# Mutating a minibinder against L-2-amino-thiazoline-4-carboxylic acid hydrolase

The starting design is a 90-residue minibinder, modelled with two helices against a mostly helical patch of L-2-amino-thiazoline-4-carboxylic acid hydrolase from Chloroflexota. Every structure and binding verdict here comes from computation, not experiment.

Target, possibly one domain of the enzyme: MAELEDYSGPFKTDLKLEDFSKEALIRLYVAACKDYLGIDGIWLALLRQKYGDQVAFQHDVEIWEPGTKGEVRRTREALNIWGDDVEAVMKYIQTSASLGGLFHIDCELMDKNHGRYTINRCNALDYFEKHGDETLLKQACYELCIPYNQRSADWFNPKIKWTAVKLPPRKSKDEPACVWDITLEE

Starting binder: SQEDNILGMLNFLAEVLSMLQDMVDEALAKGDGVSQRYKAFLDALADNMALHEHAISKIMEDNGLGDDENFKQFKKDFADYQADVEKLLS

Structure prediction before any mutation:
């Protein structure tokens, strides 16, 4: 029985999601990840409009303490990622809705205590660069991403550090958008 | 003013919470007539509301507004909402 590659054919009353091919389900996952990012962006934009930058930016940072707890838990449960070491965090980076589900990410596990990943294209950074919006760049890439990433590491193991190697601004689109290290010192 | 902006956001979130409470009240009244899918949806909304409650609580406290009466009422209403969601899911 052939798997459904898409849903351009007739309506199927008894449709199940497992009727779709792996490739189709991955496209659905990517779409859901984009919706996840989009809702966060809409909240930020609306709160900025109604209540000003200071309230909106603090809200944006603060929701991700409980938010990272839920995302880490659900990703680990879905894929059986139970380690508390650098490798476990790197597997999470490859697969989570906020990271591997949204970005093309080049990952390297250099040794058991050191991983590095590179995001070559970030749609949020592209937007900031197109509009010359250095305030949003600082808010997103520094004020949000730095604590967001460390909070995610903390849910695995508070001794793990998730640190920036290279952050925007960049000199050209030929450079990576950002580069991060995952480290554990014993 | 900054305080006016914070209090405006609190009021907005209180209105959202009231709507969410109404949805849970309706589901509790139906009892066994509520599908597991709809219970899961209400649970997801509660998880989402918890993110906003955490954020506004931190904002209020950081700005010296921890004793504001509307904030105290909001926290009580949120706790009641969570308890009702737990009752629905049990």
């Amino acid at each position: 029985m052939a798997e459904l590659e898409d849903y351009s054919g007739p309506f199927k009353t008894d449709l199940k999601l497992e009727d779709f091919s792996k490739e189709a389900l991955i496209r659905l996952y990517v779409a859901a990840c984009k919706d996840y990012l989009g809702i966060d962006g809409i909240w930020l934009a609306l709160l900025r409009q109604k209540y000003g930058d200071q309230v909106a930016f603090q809200h944006d940072v603060e929701i991700w303490e409980p938010g990272t707890k839920g995302e880490v838990r659900r990703t680990r449960e879905a894929l059986n990622i139970w380690g508390d070491d650098v490798e476990a965090v790197m597997k999470y980076i490859q697969t989570s809705a906020s990271l591997g589900g949204l970005f093309h990410i080049d990952c390297e596990l250099m040794d058991k205590n050191h991983g590095r990943y590179t995001i070559n294209r970030c749609n949020a950074l592209d937007y900031f660069e197109k509009h010359g919006d250095e305030t949003l760049l600082k808010q997103a890439c520094y004020e949000l991403c730095i604590p967001y990433n460390q909070r995610s590491a903390d849910w695995f193991n508070p001794k793990i550090k998730w640190t920036a190697v290279k952050l925007p601004p960049r000199k050209s689109k030929d450079e990576p958008a950002c580069v991060w290290d995952i480290t554990l010192e014993e | 003013s900054q305080e006016d902006n914070i209090l405006g956001m609190l009021n907005f979130l209180a209105e959202v919470l009231s709507m969410l409470q109404d949805m849970v009240d309706e589901a509790l009244a139906k009892g066994d007539g509520v599908s597991q899918r709809y219970k899961a949806f209400l649970d997801a909304l509660a998880d989402n509301m918890a993110l906003h409650e955490h954020a506004i609580s931190k904002i209020m406290e950081d700005n010296g507004l921890g004793d504001d009466e509307n904030f105290k009422q909001f926290k009580k209403d949120f706790a009641d909402y969570q308890a009702d969601v737990e009752k629905l899911l049990s």

The binder's first helix rests against target Trp43, Leu47, Tyr51, Gln54, Val55 and His59. Its second meets Trp43 and the stretch from Gln58 to Pro66. All mutations are in the binder, and each candidate is made from and compared with the current lead, initially the starting design.

## Gln2Leu + Met9Leu

What do two leucines in the first helix do?

Prediction: The candidate is a better predicted binder and becomes the current lead. Leu2 touches target Gln54, as glutamine did. Leu9 keeps target Tyr51 and Val55 but loses methionine's contacts with Leu47 and His59. The contacts do not explain the gain, though a less flexible side chain at position 9 may help.

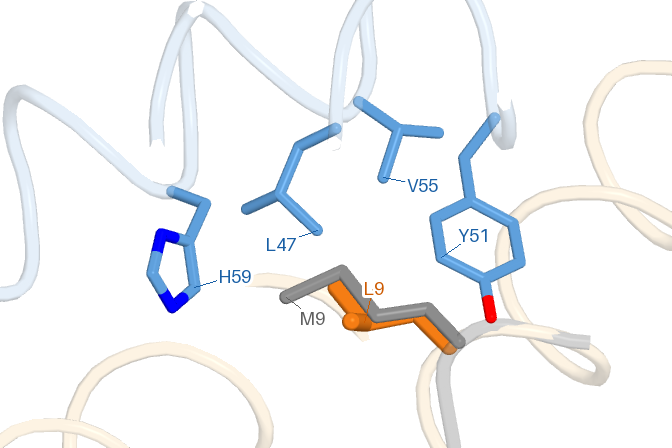
Met9Leu near target Leu47, Tyr51, Val55 and His59, with the old side chain gray, the new one orange and target residues blue. Dashes in these pictures mark polar contacts in a single prediction; some don't hold up in repeat predictions, and the text doesn't count them.

## Leu2Met + His52Leu

How does methionine at position 2 fare alongside leucine in the second helix?

Prediction: This is a poorer predicted binder. Met2 adds contact with target Val55. Leu52, however, trades histidine's contact with target Trp43 and hydrogen bond to His59 for contact with Ile63, and binder Ala55 also loses target His59. Giving up Trp43 and His59 may outweigh the additions.

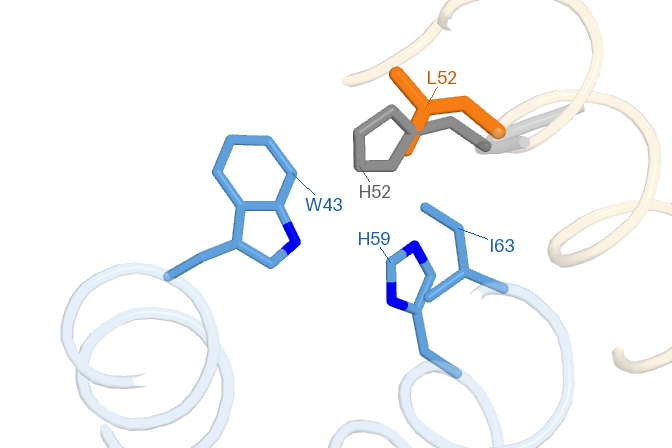
His52Leu with target Trp43, His59 and Ile63.

## Leu2His + Leu51Met

What if these leucines become histidine and methionine?

Prediction: A better predicted binder results, and both mutations enter the current lead. His2 hydrogen-bonds to target Gln54, which leucine's side chain cannot do, and reaches Val55. The longer Met51 keeps target Pro66 and Gly67 while adding Ile63 and Trp64. Either change could contribute.

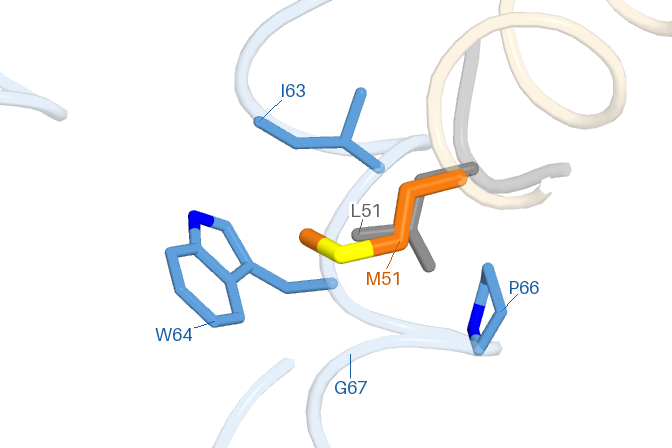
Leu51Met with target Ile63, Trp64, Pro66 and Gly67.

## Ile6Leu + Leu9Ile

Does it matter if leucine and isoleucine trade places?

Prediction: The swap gives a much poorer predicted binder. Leu6 sits more firmly against target Val55, and Ile9 retains Tyr51 and Val55. Contacts shift elsewhere: binder Phe12 gains target Tyr51, for example, while binder Asp62 loses its hydrogen bond to target Gln58. Isoleucine branches close to the backbone, which at position 9 might disturb how the helix sits.

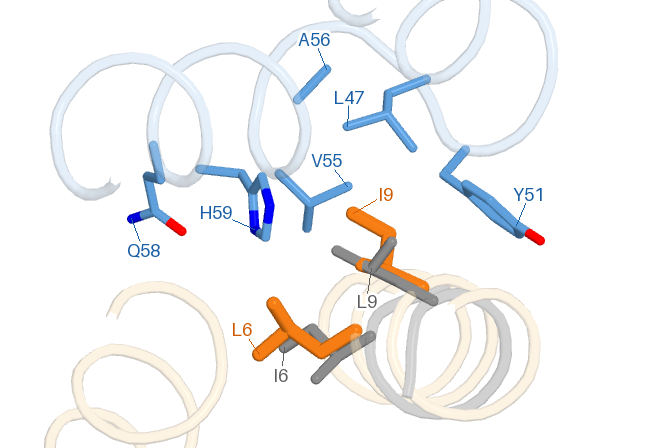
Leu9Ile and Ile6Leu with target Leu47, Tyr51, Val55, Ala56, Gln58 and His59.

## His52Val + Ile59His

What happens when the second helix loses one histidine and gains another?

Prediction: It is a much poorer predicted binder, with no reliable placement on the target. In the current lead, binder His52 engages target Trp43 and His59, while binder Ile59 lies against target Gln58 and His59. Changing both may undermine the fit around that target histidine.

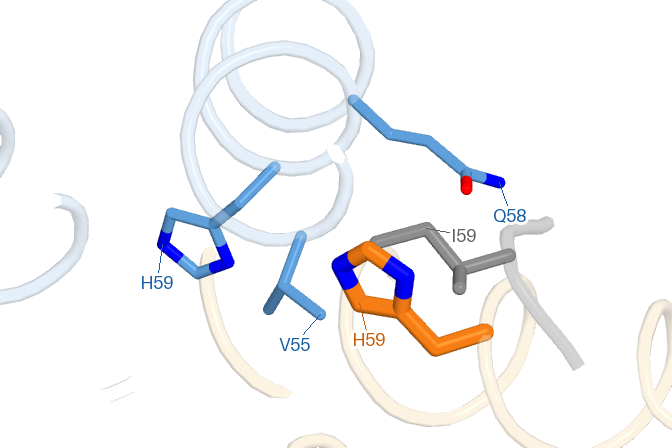
Ile59His with target Val55, Gln58 and His59.

## Ile6Ser + Asp47Ile

How does the design respond to serine in the first helix and isoleucine in the second?

Prediction: The pair makes a poorer predicted binder. Ser6 only grazes target Val55, like the isoleucine before it, and binder His2 loses Val55. Uncharged Ile47 merely brushes target Arg74, where aspartate formed a salt bridge. That lost charge pair is a plausible cause.

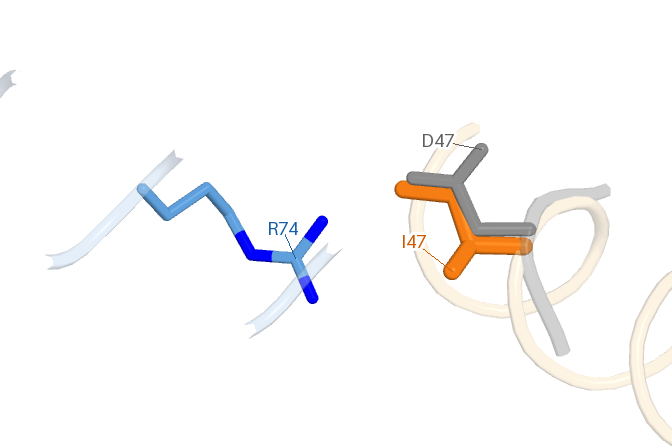
Asp47Ile with target Arg74.

## Met51Leu + Glu61Lys

What comes of restoring Leu51 while reversing a charge?

Prediction: A poorer predicted binder emerges. Position 61 has no lasting target contact with either charge. Leu51 keeps target Ile63 and Pro66 but loses Trp64 and Gly67, suggesting that methionine's reach matters. Binder Asp47 also loses its salt bridge, and binder His54 its packing against target Glu65.

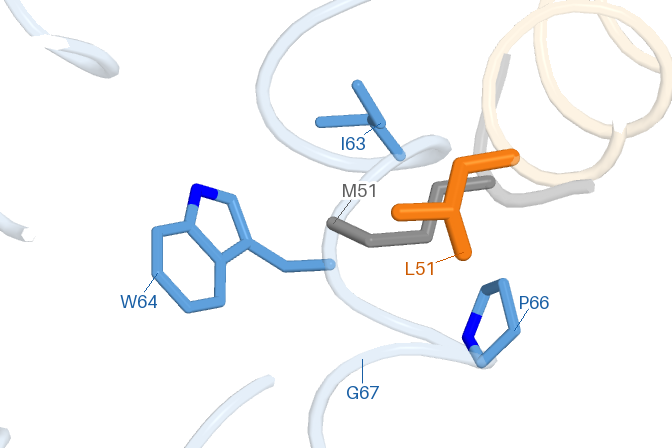
Met51Leu with target Ile63, Trp64, Pro66 and Gly67.

## Leu9Lys + Ile59Tyr

How do lysine and tyrosine compare with two aliphatic side chains?

Prediction: They yield a much poorer predicted binder, whose bound position is uncertain. Lysine brings a charge where leucine met target Tyr51 and Val55, and tyrosine adds bulk where isoleucine met target Gln58 and His59. Either could disrupt the fit.

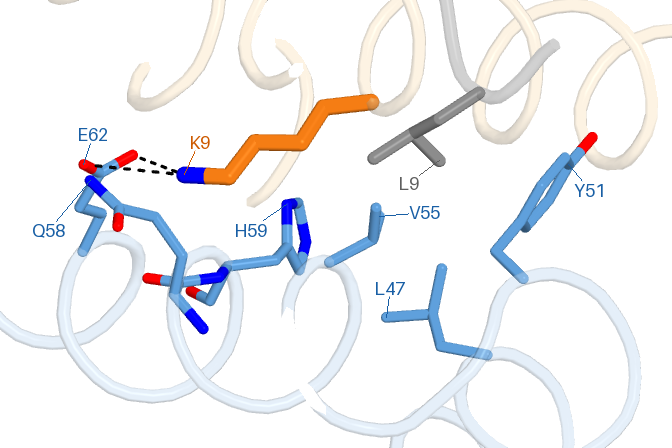
Leu9Lys with target Leu47, Tyr51, Val55, Gln58, His59 and Glu62.

## Gly8Glu + Phe12Gln

What do two polar side chains bring to the first helix?

Prediction: This candidate is a poorer predicted binder. Glu8 touches target Tyr51, but glycine's backbone hydrogen bond to it disappears. Gln12 gives up phenylalanine's contact with target Trp43 and only skims Lys50 and Tyr51, while binder Leu9 loses target Val55. This aromatic patch may prefer a nonpolar partner.

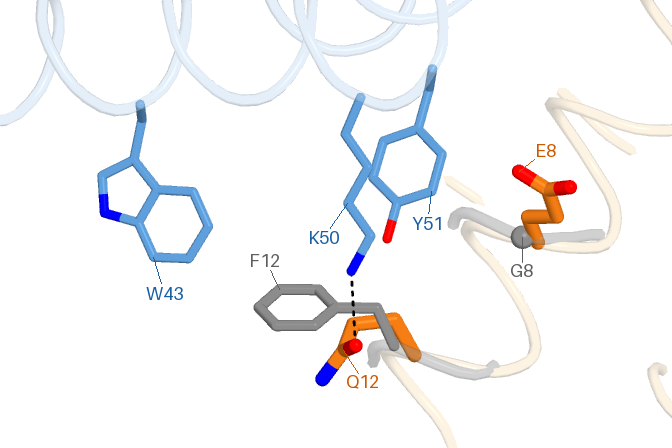
Phe12Gln and Gly8Glu with target Trp43, Lys50 and Tyr51.

## Gly8Tyr + Leu9Val

What if position 8 grows while its neighbor shrinks?

Prediction: The result is a much poorer predicted binder. Tyr8 contacts target Tyr51 at the expense of the backbone hydrogen bond. Val9 retains target Tyr51 and Val55, and binder His54 loses target Glu62. Glycine may allow a closer approach, and valine shares isoleucine's early branching, but neither effect is isolated.

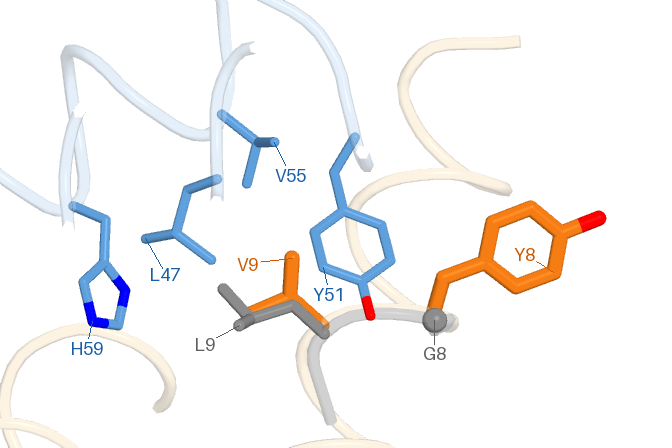
Leu9Val and Gly8Tyr with target Leu47, Tyr51, Val55 and His59.

## His2Leu + Lys58Tyr

How does a return to Leu2 combine with tyrosine in the second helix?

Prediction: Together they make a poorer predicted binder. Tyr58 keeps lysine's contact with target Glu62 and adds Gln58, but removes a positive charge beside that glutamate. Leu2 still touches target Gln54, without the hydrogen bond or the Val55 contact. These losses probably exceed the gain.

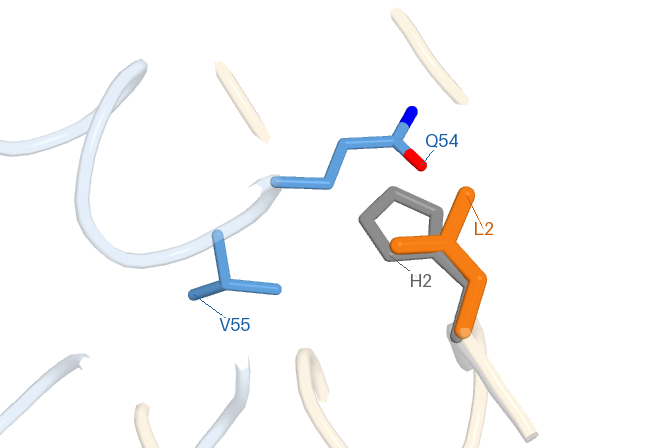
His2Leu with target Gln54 and Val55.

## Leu9Met + Ala55Tyr

What follows from restoring Met9 and enlarging Ala55?

Prediction: The candidate is a much poorer predicted binder and has no dependable pose. In the current lead, binder Ala55 nestles against target His59, Glu62 and Ile63. Since Met9 fitted in the starting design, crowding by tyrosine is the likelier explanation, though unproven.

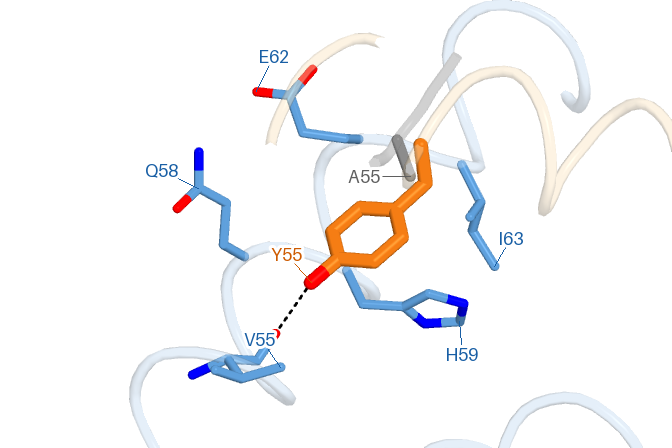
Ala55Tyr with target Val55, Gln58, His59, Glu62 and Ile63.

## Asp22Lys + His52Arg

What does a basic residue in each helix do?

Prediction: This is a better predicted binder, and it takes over as the current lead. Position 22 makes no persistent target contact before or after. Arg52 loses histidine's hydrogen bond but lies against target Trp43, His59 and Ile63 together. Its long chain and flat, charged tip may suit this partly aromatic surface, although Lys22 could contribute indirectly.

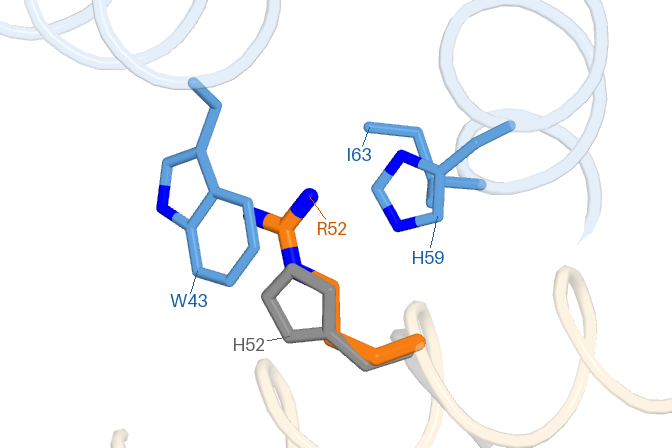
His52Arg with target Trp43, His59 and Ile63.

## His2Gln + Met51Val

How do the original Gln2 and a valine at position 51 perform?

Prediction: They produce a much poorer predicted binder. Gln2 touches target Gln54 but loses the hydrogen bond and Val55, so polarity alone seems insufficient. Short Val51 keeps target Ile63 and Pro66 but misses Trp64 and Gly67. Binder His54 also loses packing against target Glu65.

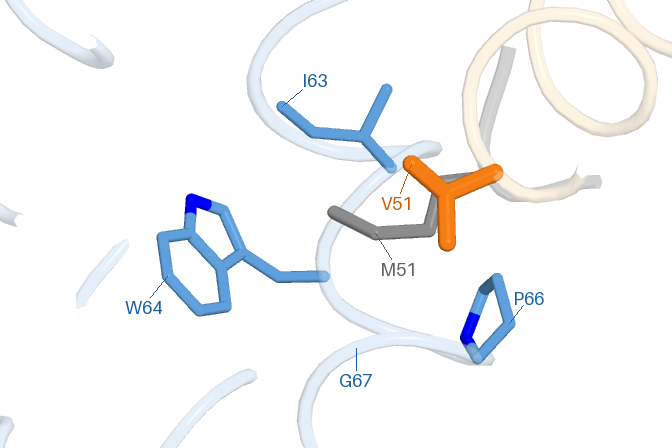
Met51Val with target Ile63, Trp64, Pro66 and Gly67.

## Met51Leu + Ala55Met

What if the methionine moves one helical turn along?

Prediction: A much poorer predicted binder results, with no trustworthy pose. Leu51 was accommodated in earlier designs, which suggests that Met55 crowds the space alanine occupies beside target His59, Glu62 and Ile63. The shorter side chain at position 51 may add to the loss.

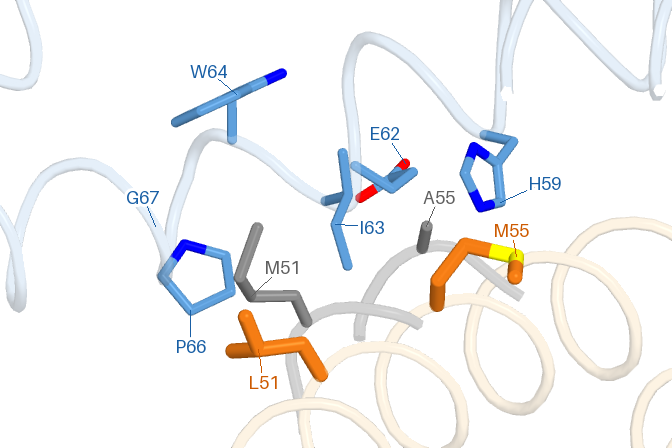
Met51Leu and Ala55Met with target His59, Glu62, Ile63, Trp64, Pro66 and Gly67.

## What the predictions favor

The best design overall carries Gln2His + Met9Leu + Asp22Lys + Leu51Met + His52Arg. It is a much better predicted binder than the starting design, with a confidently modelled interface.

Final binder: SHEDNILGLLNFLAEVLSMLQKMVDEALAKGDGVSQRYKAFLDALADNMAMREHAISKIMEDNGLGDDENFKQFKKDFADYQADVEKLLS

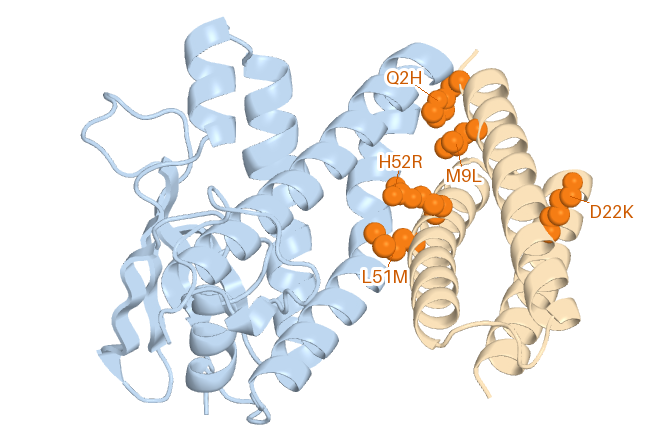
The final complex, with the target pale blue, the binder pale orange and side chains that differ from the start as orange spheres.

Mutations came in pairs, so preferences at single positions remain inferences. In the binder's first helix, the predictions favor histidine at position 2 to hydrogen-bond with target Gln54, and glycine at 8 for a backbone hydrogen bond to target Tyr51. They favor leucine at 9 against target Leu47, Tyr51 and Val55, and phenylalanine at 12 against target Trp43.

In the second helix, they favor long side chains at 51 and 52: methionine across target Ile63, Trp64, Pro66 and Gly67, and arginine against target Trp43, His59 and Ile63. Small Ala55 and aliphatic Ile59 are worth keeping beside target His59. Supporting polar contacts pair binder Asp47 with target Arg74, binder His54 with target Glu65, and binder Asp62 with target Gln58.

The predictions argue against bulk at binder position 55, rings at 59, replacing Gly8 or Phe12, charge or early branching at 9, shorter aliphatic side chains at 51 and 52, and losing the acid at 47.